Changing an antibody Fv against a DUF7167 domain-containing protein

Target sequence: MSEFNSIKVRLKLSIGFVIGNQEEDLLLSDYISEEEWNALGFFEKQEFVEKEILQEWANGYIEKSAEVLE

Starting heavy and light variable domains: VH: EVQLQQSGAELVKAGASVKLSCPASGLTFANFTIHWVKQRPEQGLEWIGRIYSESGSTKFDPKFQGKATITADTSSNTAYLQLSSLTSEDTAVYYCARQFKNALGYWGQGTTLTVSS VL: DIQMTQSSSSFSVSLGDRVTITCKATEDRSSSLAWYQQKPGSAPRLLISGVTILDTGVPSRFSGSGSGKDYTLSITSLQTEDVATYYCQQQKGPRVTFGGGTKLEIK

Structure prediction before any mutation:
Amino acid sequence: MSEFNSIKVRLKLSIGFVIGNQEEDLLLSDYISEEEWNALGFFEKQEFVEKEILQEWANGYIEKSAEVLE
Amino acid sequence: EVQLQQSGAELVKAGASVKLSCPASGLTFANFTIHWVKQRPEQGLEWIGRIYSESGSTKFDPKFQGKATITADTSSNTAYLQLSSLTSEDTAVYYCARQFKNALGYWGQGTTLTVSS
Amino acid sequence: DIQMTQSSSSFSVSLGDRVTITCKATEDRSSSLAWYQQKPGSAPRLLISGVTILDTGVPSRFSGSGSGKDYTLSITSLQTEDVATYYCQQQKGPRVTFGGGTKLEIK
Repeated sequence: MSEFNSIKVRLKLSIGFVIGNQEEDLLLSDYISEEEWNALGFFEKQEFVEKEILQEWANGYIEKSAEVLE
Repeated sequence: EVQLQQSGAELVKAGASVKLSCPASGLTFANFTIHWVKQRPEQGLEWIGRIYSESGSTKFDPKFQGKATITADTSSNTAYLQLSSLTSEDTAVYYCARQFKNALGYWGQGTTLTVSS
Repeated sequence: DIQMTQSSSSFSVSLGDRVTITCKATEDRSSSLAWYQQKPGSAPRLLISGVTILDTGVPSRFSGSGSGKDYTLSITSLQTEDVATYYCQQQKGPRVTFGGGTKLEIK
């Protein structure tokens, strides 16, 4: 097993109530290949984790809507 | 409340392509993760793949690499499944489902695809 | 990829029975362990997420349990409307894997 396949991403979500807290560790290799990851700079790696992993994961626990009545 | 209203049944010739739609209602401005699931007559559920609508990022089961394409249009809250080079093995019901609570929380009614020779 | 095994493809059951359906996974991913009910001609319906959490509107006679790689769905006092096929599921990252299904049939 390659070292890349063992890299974890720790995700946390809080909505202001303990009962609503979510935490999960995911494998980076489930989302991006080692070649693609190594091609990213430091800032791009953080952006990838936030936008491609964290945001999708968090959106799976949160539903929001708004409607103007009338 | 979230509803997934899939497109109607399709009868398509072998060798052709088809594009199935999964418009979602009850969501405003939320980004979504939509999964596609295949079920052949009297068979189990097979995961095809999913799309995260914000980025357009997709992942597929290896069995569907090259067969399936998944896209999304965030302005219309619609996900699409395109199947290419249709064969009789593609005859099935295709479901879209939205991910919620680390599960497939909302399911469309399914679209029946029949591939004729 | 993970594999999900439901050891029985079908059970013969009687109304009022306690029914237990099992699911074995190749990996411990209980946070994504879900159960679905499917009746002929209908889409699957989420019953349970996170091993034990009943979805909205699911009768309390359904329960989930298990840990590690072994999970169960239990139905107490089986009703006519519970005759269906039941699937377990886990998710690894973006990928979903379903069990093969367990069909309940009336004796």

The site on this DUF7167 domain-containing protein was largely acidic. It included helical Asp30, Tyr31, Glu52 and Glu56, with Glu63 in a loop. Residues labelled heavy or light belong to the antibody, numbered sequentially along each chain; those they contact belong to the target. All structures and effects were computed, and none was confirmed by experiment. Each variant was built on the incumbent, the best design so far, and compared with it.

Variant 1. Heavy Arg50 to Ser, Tyr52 to Val and Tyr106 to Lys, with light Gly93 to Arg, sent computed binding sharply down. Arg50 had formed a salt bridge with Glu56, Tyr52 had rested on Gln55 and Glu56, and Tyr106 had hydrogen-bonded to Glu63. No reliable pose emerged, so the new contacts were unknown.

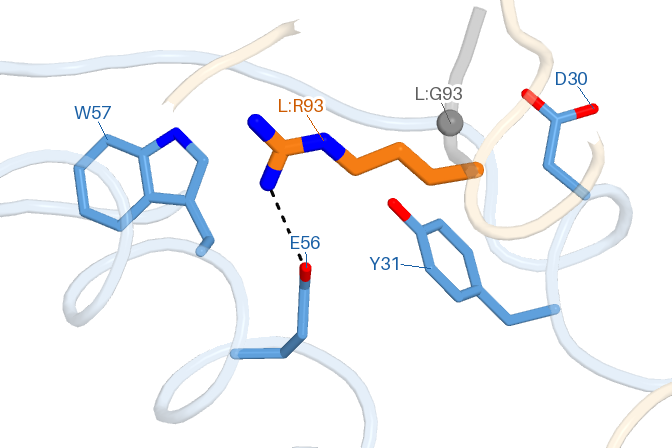
Light Gly93 to Arg near target Asp30 and Tyr31, with the old residue gray, the new one orange and target residues blue. Here and below, any dashes link polar atoms that lie close in one sampled model; only those that persist from model to model count as bonds in the text.

Variant 2. With heavy Arg50 to Gly, Ser57 to Asp and Asn102 to Leu, computed binding fell steeply. The complex could not be placed with confidence. Removing the partner of Glu56 while adding a negative charge near Glu52 plausibly suited this acidic surface poorly.

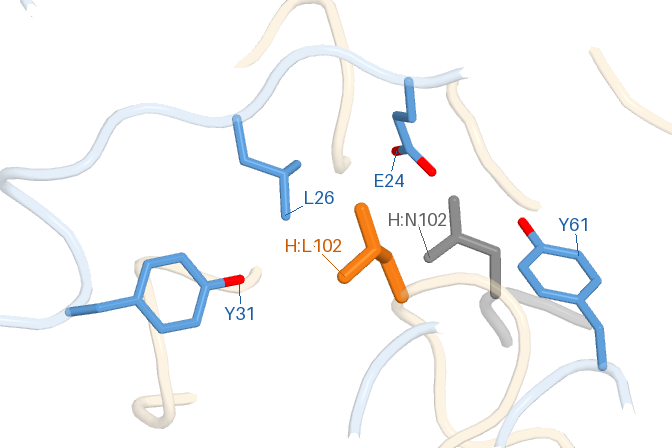
Heavy Asn102 to Leu, with target Glu24, Leu26, Tyr31 and Tyr61.

Variant 3. Heavy Asn31 to Asp and Tyr52 to Phe, with light Gln91 to Lys, raised computed binding and gave a new incumbent. Phe52 lost the tyrosine's hydrogen bond to Asn59 but still lay against Gln55 and Glu56, suggesting that the hydroxyl was dispensable. Asp31 only grazed Asn59, and Lys91 made no lasting contact. These contacts did not explain the gain.

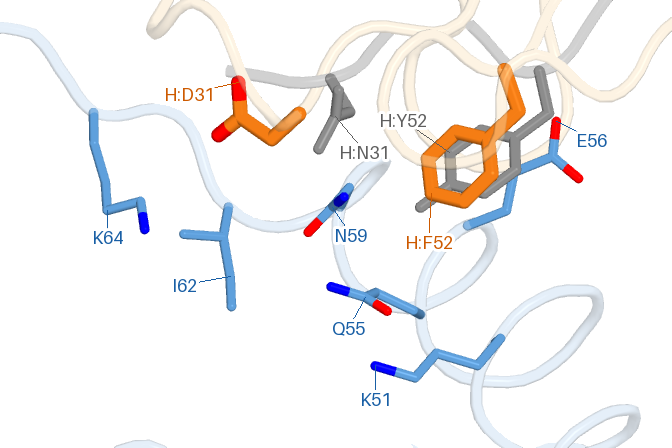
Heavy Tyr52 to Phe and Asn31 to Asp, with target Gln55, Glu56 and Asn59.

Variant 4. After heavy Thr33 to Lys and Ser55 to Asn, computed binding went far down. Lys33 bonded to the backbone of Glu56 and formed no salt bridge. Asn55 traded the serine's bond to Glu52 for bonds to Gln55 and the Lys51 backbone, while heavy Tyr106 let go of Glu63. The longer side chains may have fitted poorly against the helix.

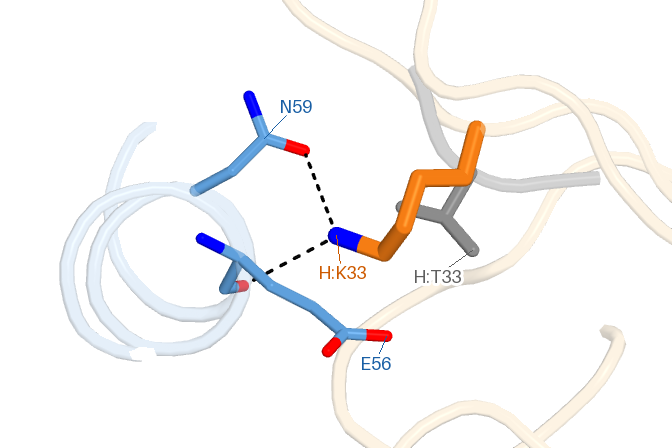
Heavy Thr33 to Lys beside target Glu56 and Asn59.

Variant 5. Combining heavy Ala30 to Val, Phe52 to Ala and Arg98 to Tyr with light Gly93 to Ala lowered computed binding greatly. The ring against Gln55 and Glu56 was removed, as was the arginine paired with Glu63. Either loss could have mattered, but the pose was too uncertain to interpret.

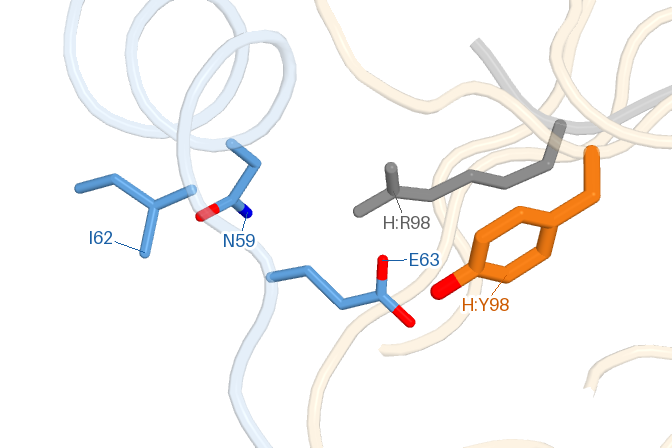
Heavy Arg98 to Tyr, with target Asn59, Ile62 and Glu63.

Variant 6. Heavy Leu27 to Phe and Ser55 to Thr moved computed binding up, and both were kept. Thr55 retained the hydrogen bond to Glu52 and added packing against it, probably through its extra methyl group. Phe27 had no stable contact, although an indirect contribution was possible. Elsewhere, heavy Asp31 and Lys59 gained hydrogen bonds to Asn59 and Tyr31 respectively, while heavy Arg50 lost its salt bridge.

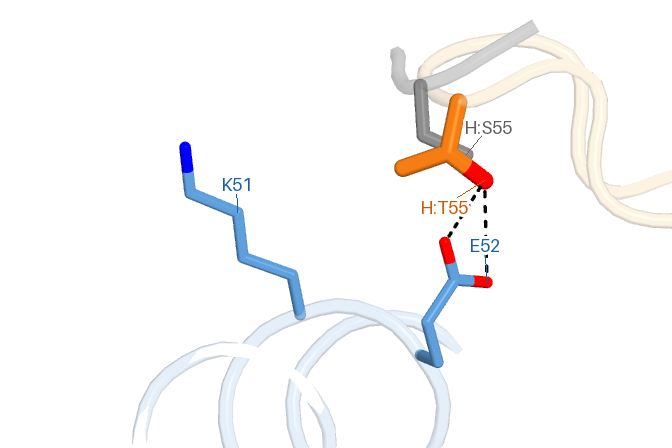
Heavy Ser55 to Thr beside target Lys51 and Glu52.

Variant 7. For heavy Phe52 to Pro, Glu54 to Arg and Lys59 to Arg, plus light Ser31 to Arg, computed binding dropped heavily. Light Arg31 gained a salt bridge with Glu24. However, Pro52 and Arg54 lost their predecessors' hold on the helix around Gln55, and Arg59 kept the backbone bond to Tyr31 without the packing. Added charge apparently could not make up for the lost fit.

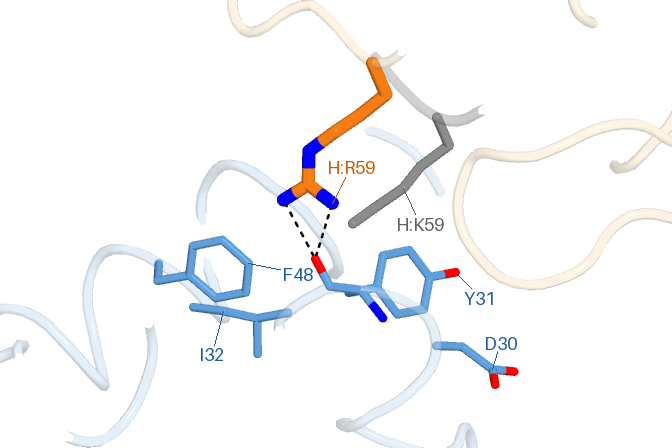
Heavy Lys59 to Arg, with target Asp30, Tyr31, Ile32 and Phe48.

Variant 8. Heavy Thr33 to Arg and Lys59 to Phe drove computed binding far down. The original residues had hydrogen-bonded to Glu56 and the Tyr31 backbone, and no trustworthy pose showed what replaced those bonds. As in variant 4, a long basic residue may have been too large for heavy position 33.

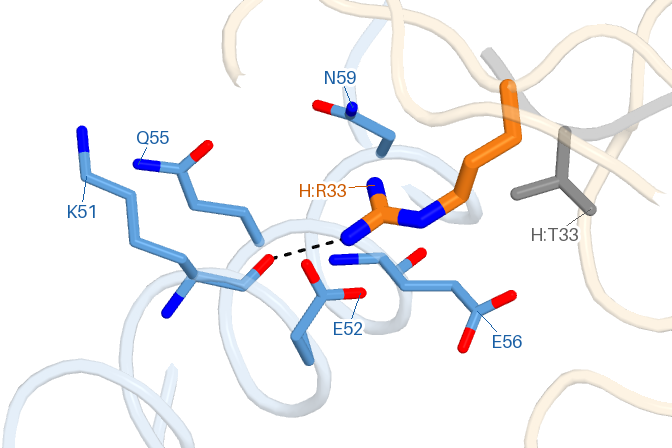
Heavy Thr33 to Arg, with target Glu52, Gln55, Glu56 and Asn59.

Variant 9. When heavy Ser57 to Gly accompanied light Gly93 to Lys, computed binding declined sharply. Where the light glycine had made only faint contact, Lys93 lay against Leu26 and Trp57 and formed a salt bridge with Glu24. Meanwhile, Gly57 lacked the serine's bond to Glu52, and heavy Asn102 lost its bond to Glu24. The lysine may have displaced an existing partner.

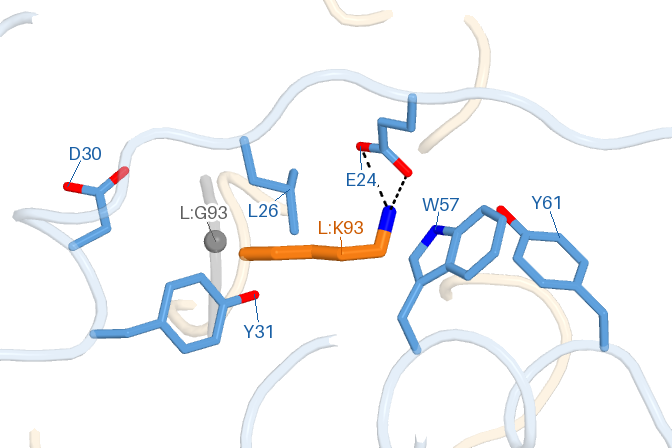
Light Gly93 to Lys, with target Glu24, Leu26 and Trp57.

Variant 10. Heavy Thr55 to Arg and Arg98 to Glu, together with light Gly93 to Thr and Pro94 to Tyr, produced a large fall in computed binding. The pose shifted. Arg55 made a salt bridge with Glu52, but the charge reversal at 98 removed the one with Glu63 and probably introduced repulsion. Thr93 settled against Leu26 and Tyr31, while Tyr94 kept the proline's contact with Tyr31 but lost Asp30.

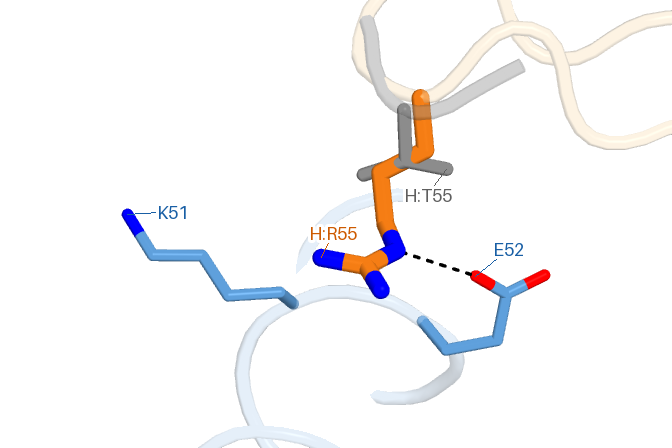
Heavy Thr55 to Arg beside target Lys51 and Glu52.

Variant 11. With heavy Ser57 to His and light Pro94 to Phe, computed binding went down. His57 touched Glu52 without the serine's hydrogen bond. Phe94 reached Phe48 and Glu52 but left Asp30, and heavy Lys59 came away from Tyr31. The larger rings seemed to gain contact at their neighbours' expense.

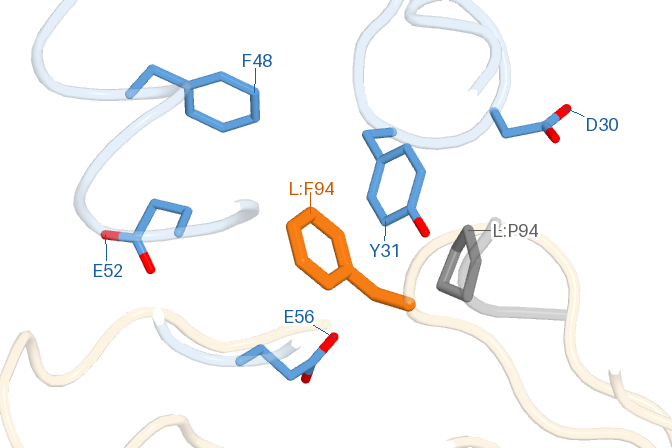
Light Pro94 to Phe, with target Asp30, Tyr31, Phe48 and Glu52.

Variant 12. Heavy Thr28 to Ile, Thr33 to Ser and Phe100 to Lys, plus light Ser31 to Lys, lifted computed binding, and this variant became the incumbent. Ser33 preserved the bond to Glu56, and light Lys31 now rested against Glu24. Ile28 only brushed Lys64, and Lys100, like the phenylalanine, only skimmed Gly60 and Glu63. Heavy Asp31 gained a salt bridge with Lys64 and joined heavy Phe32 against Asn59. A closer CDR-H1 and added positive charge may both have helped, but no change was tested alone.

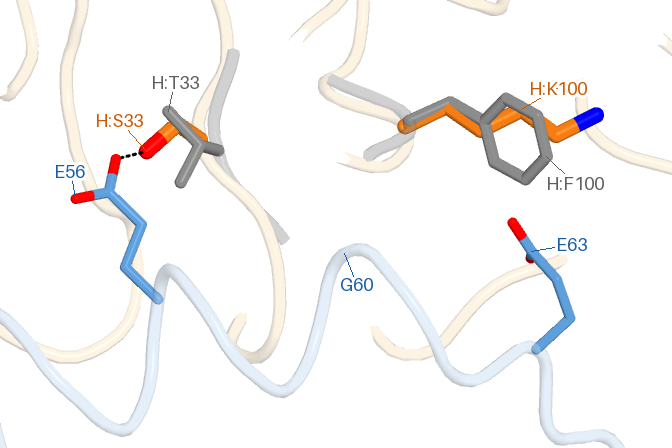
Heavy Thr33 to Ser and Phe100 to Lys, with target Glu56, Gly60 and Glu63.

Variant 13. Heavy Ser33 to Thr, Arg98 to Leu, Lys101 to Gln and Tyr106 to Lys took computed binding steeply down. Thr33 still bonded to Glu56, and Gln101 kept both the backbone bond to Gly60 and the packing on Tyr61. Neither Leu98 nor Lys106 held Glu63, and the recent CDR-H1 gains vanished. Losing the Arg98 salt bridge was a likely contributor.

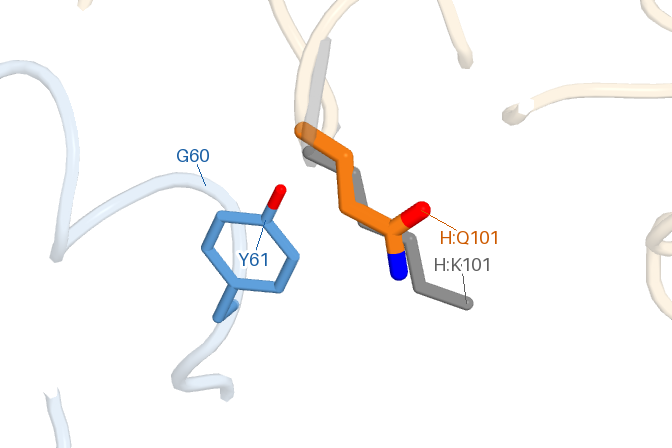
Heavy Lys101 to Gln beside target Gly60 and Tyr61.

Variant 14. Heavy Phe29 to Leu, Phe32 to Tyr and Glu54 to Pro left computed binding about level, so the incumbent stayed. Tyr32 added a bond to the Ile62 backbone, Pro54 sat more closely against Gln55, and position 29 remained out of steady contact. Heavy Lys59 lost its hold on Tyr31, perhaps offsetting the gains.

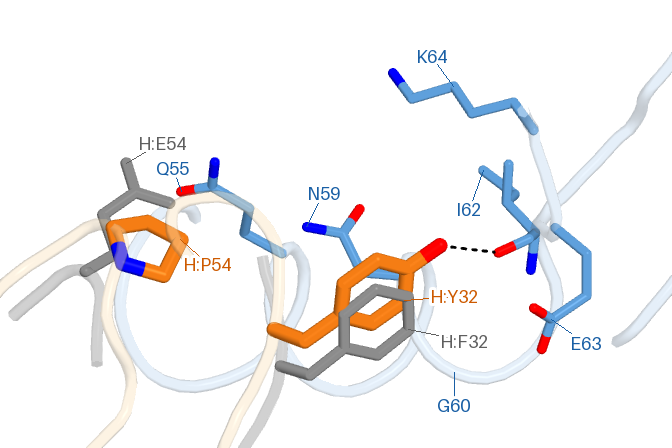
Heavy Phe32 to Tyr and Glu54 to Pro, with target Gln55, Asn59 and Ile62.

Variant 15. Following heavy Arg50 to Leu, Lys100 to Arg and Tyr106 to Ile, computed binding decreased. Leu50 could not pair with Glu56, Ile106 lost the tyrosine's faint contact with Glu63, and Arg100 stayed as peripheral as the lysine. The Asp31 salt bridge and Thr55 hydrogen bond on the heavy chain also disappeared, so the cost may have been spread across several positions.

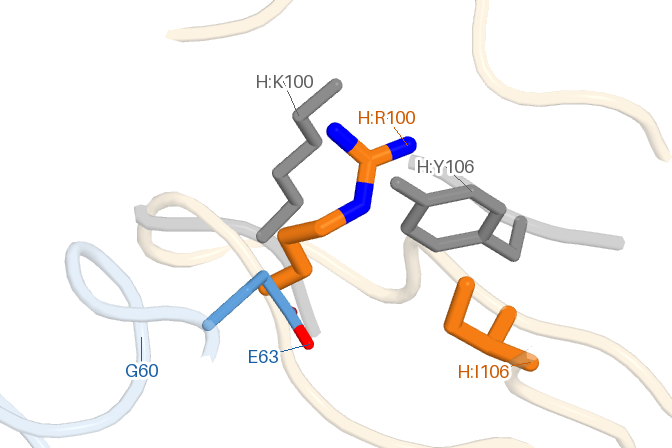
Heavy Lys100 to Arg and Tyr106 to Ile near target Gly60 and Glu63.

The best design was variant 12, which also carried the changes from variants 3 and 6. Its computed binding was far above that of the start, with a confidently predicted interface.

Final sequences: VH: EVQLQQSGAELVKAGASVKLSCPASGFIFADFSIHWVKQRPEQGLEWIGRIFSETGSTKFDPKFQGKATITADTSSNTAYLQLSSLTSEDTAVYYCARQKKNALGYWGQGTTLTVSS VL: DIQMTQSSSSFSVSLGDRVTITCKATEDRSKSLAWYQQKPGSAPRLLISGVTILDTGVPSRFSGSGSGKDYTLSITSLQTEDVATYYCQQKKGPRVTFGGGTKLEIK

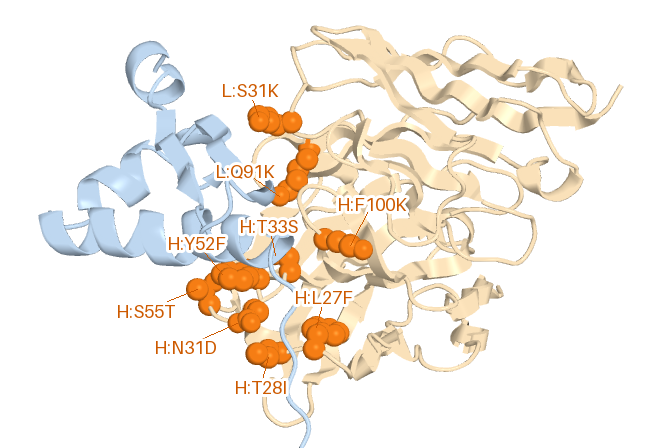
The final complex, with the target pale blue, the antibody pale orange and side chains that differ from the start as orange spheres.

The predictions favored a close fit to the acidic helix: small hydroxyl side chains at heavy 33, 55 and 57 for Glu56 and Glu52, and an aromatic ring at heavy 52 against Gln55 and Glu56. Positive charge suited particular places, with heavy Arg50 facing Glu56, heavy Arg98 facing Glu63, light Lys92 at Asp30 and light Lys31 beside Glu24. Heavy Asp31 supplied the opposite charge for Lys64. Heavy Lys59 and light Pro94 held Tyr31, while heavy Lys101 bonded to Gly60 through its backbone.

The predictions argued against long side chains at heavy 33 or 55, loss of the ring at heavy 52, and large rings at light 94. Every variant that replaced heavy Arg50, Ser57, Arg98 or Tyr106, or light Gly93, also fared worse. Because changes always came in groups, these preferences remained inferences. Even on this acidic target, a new salt bridge often failed to raise computed binding when established contacts were lost with it.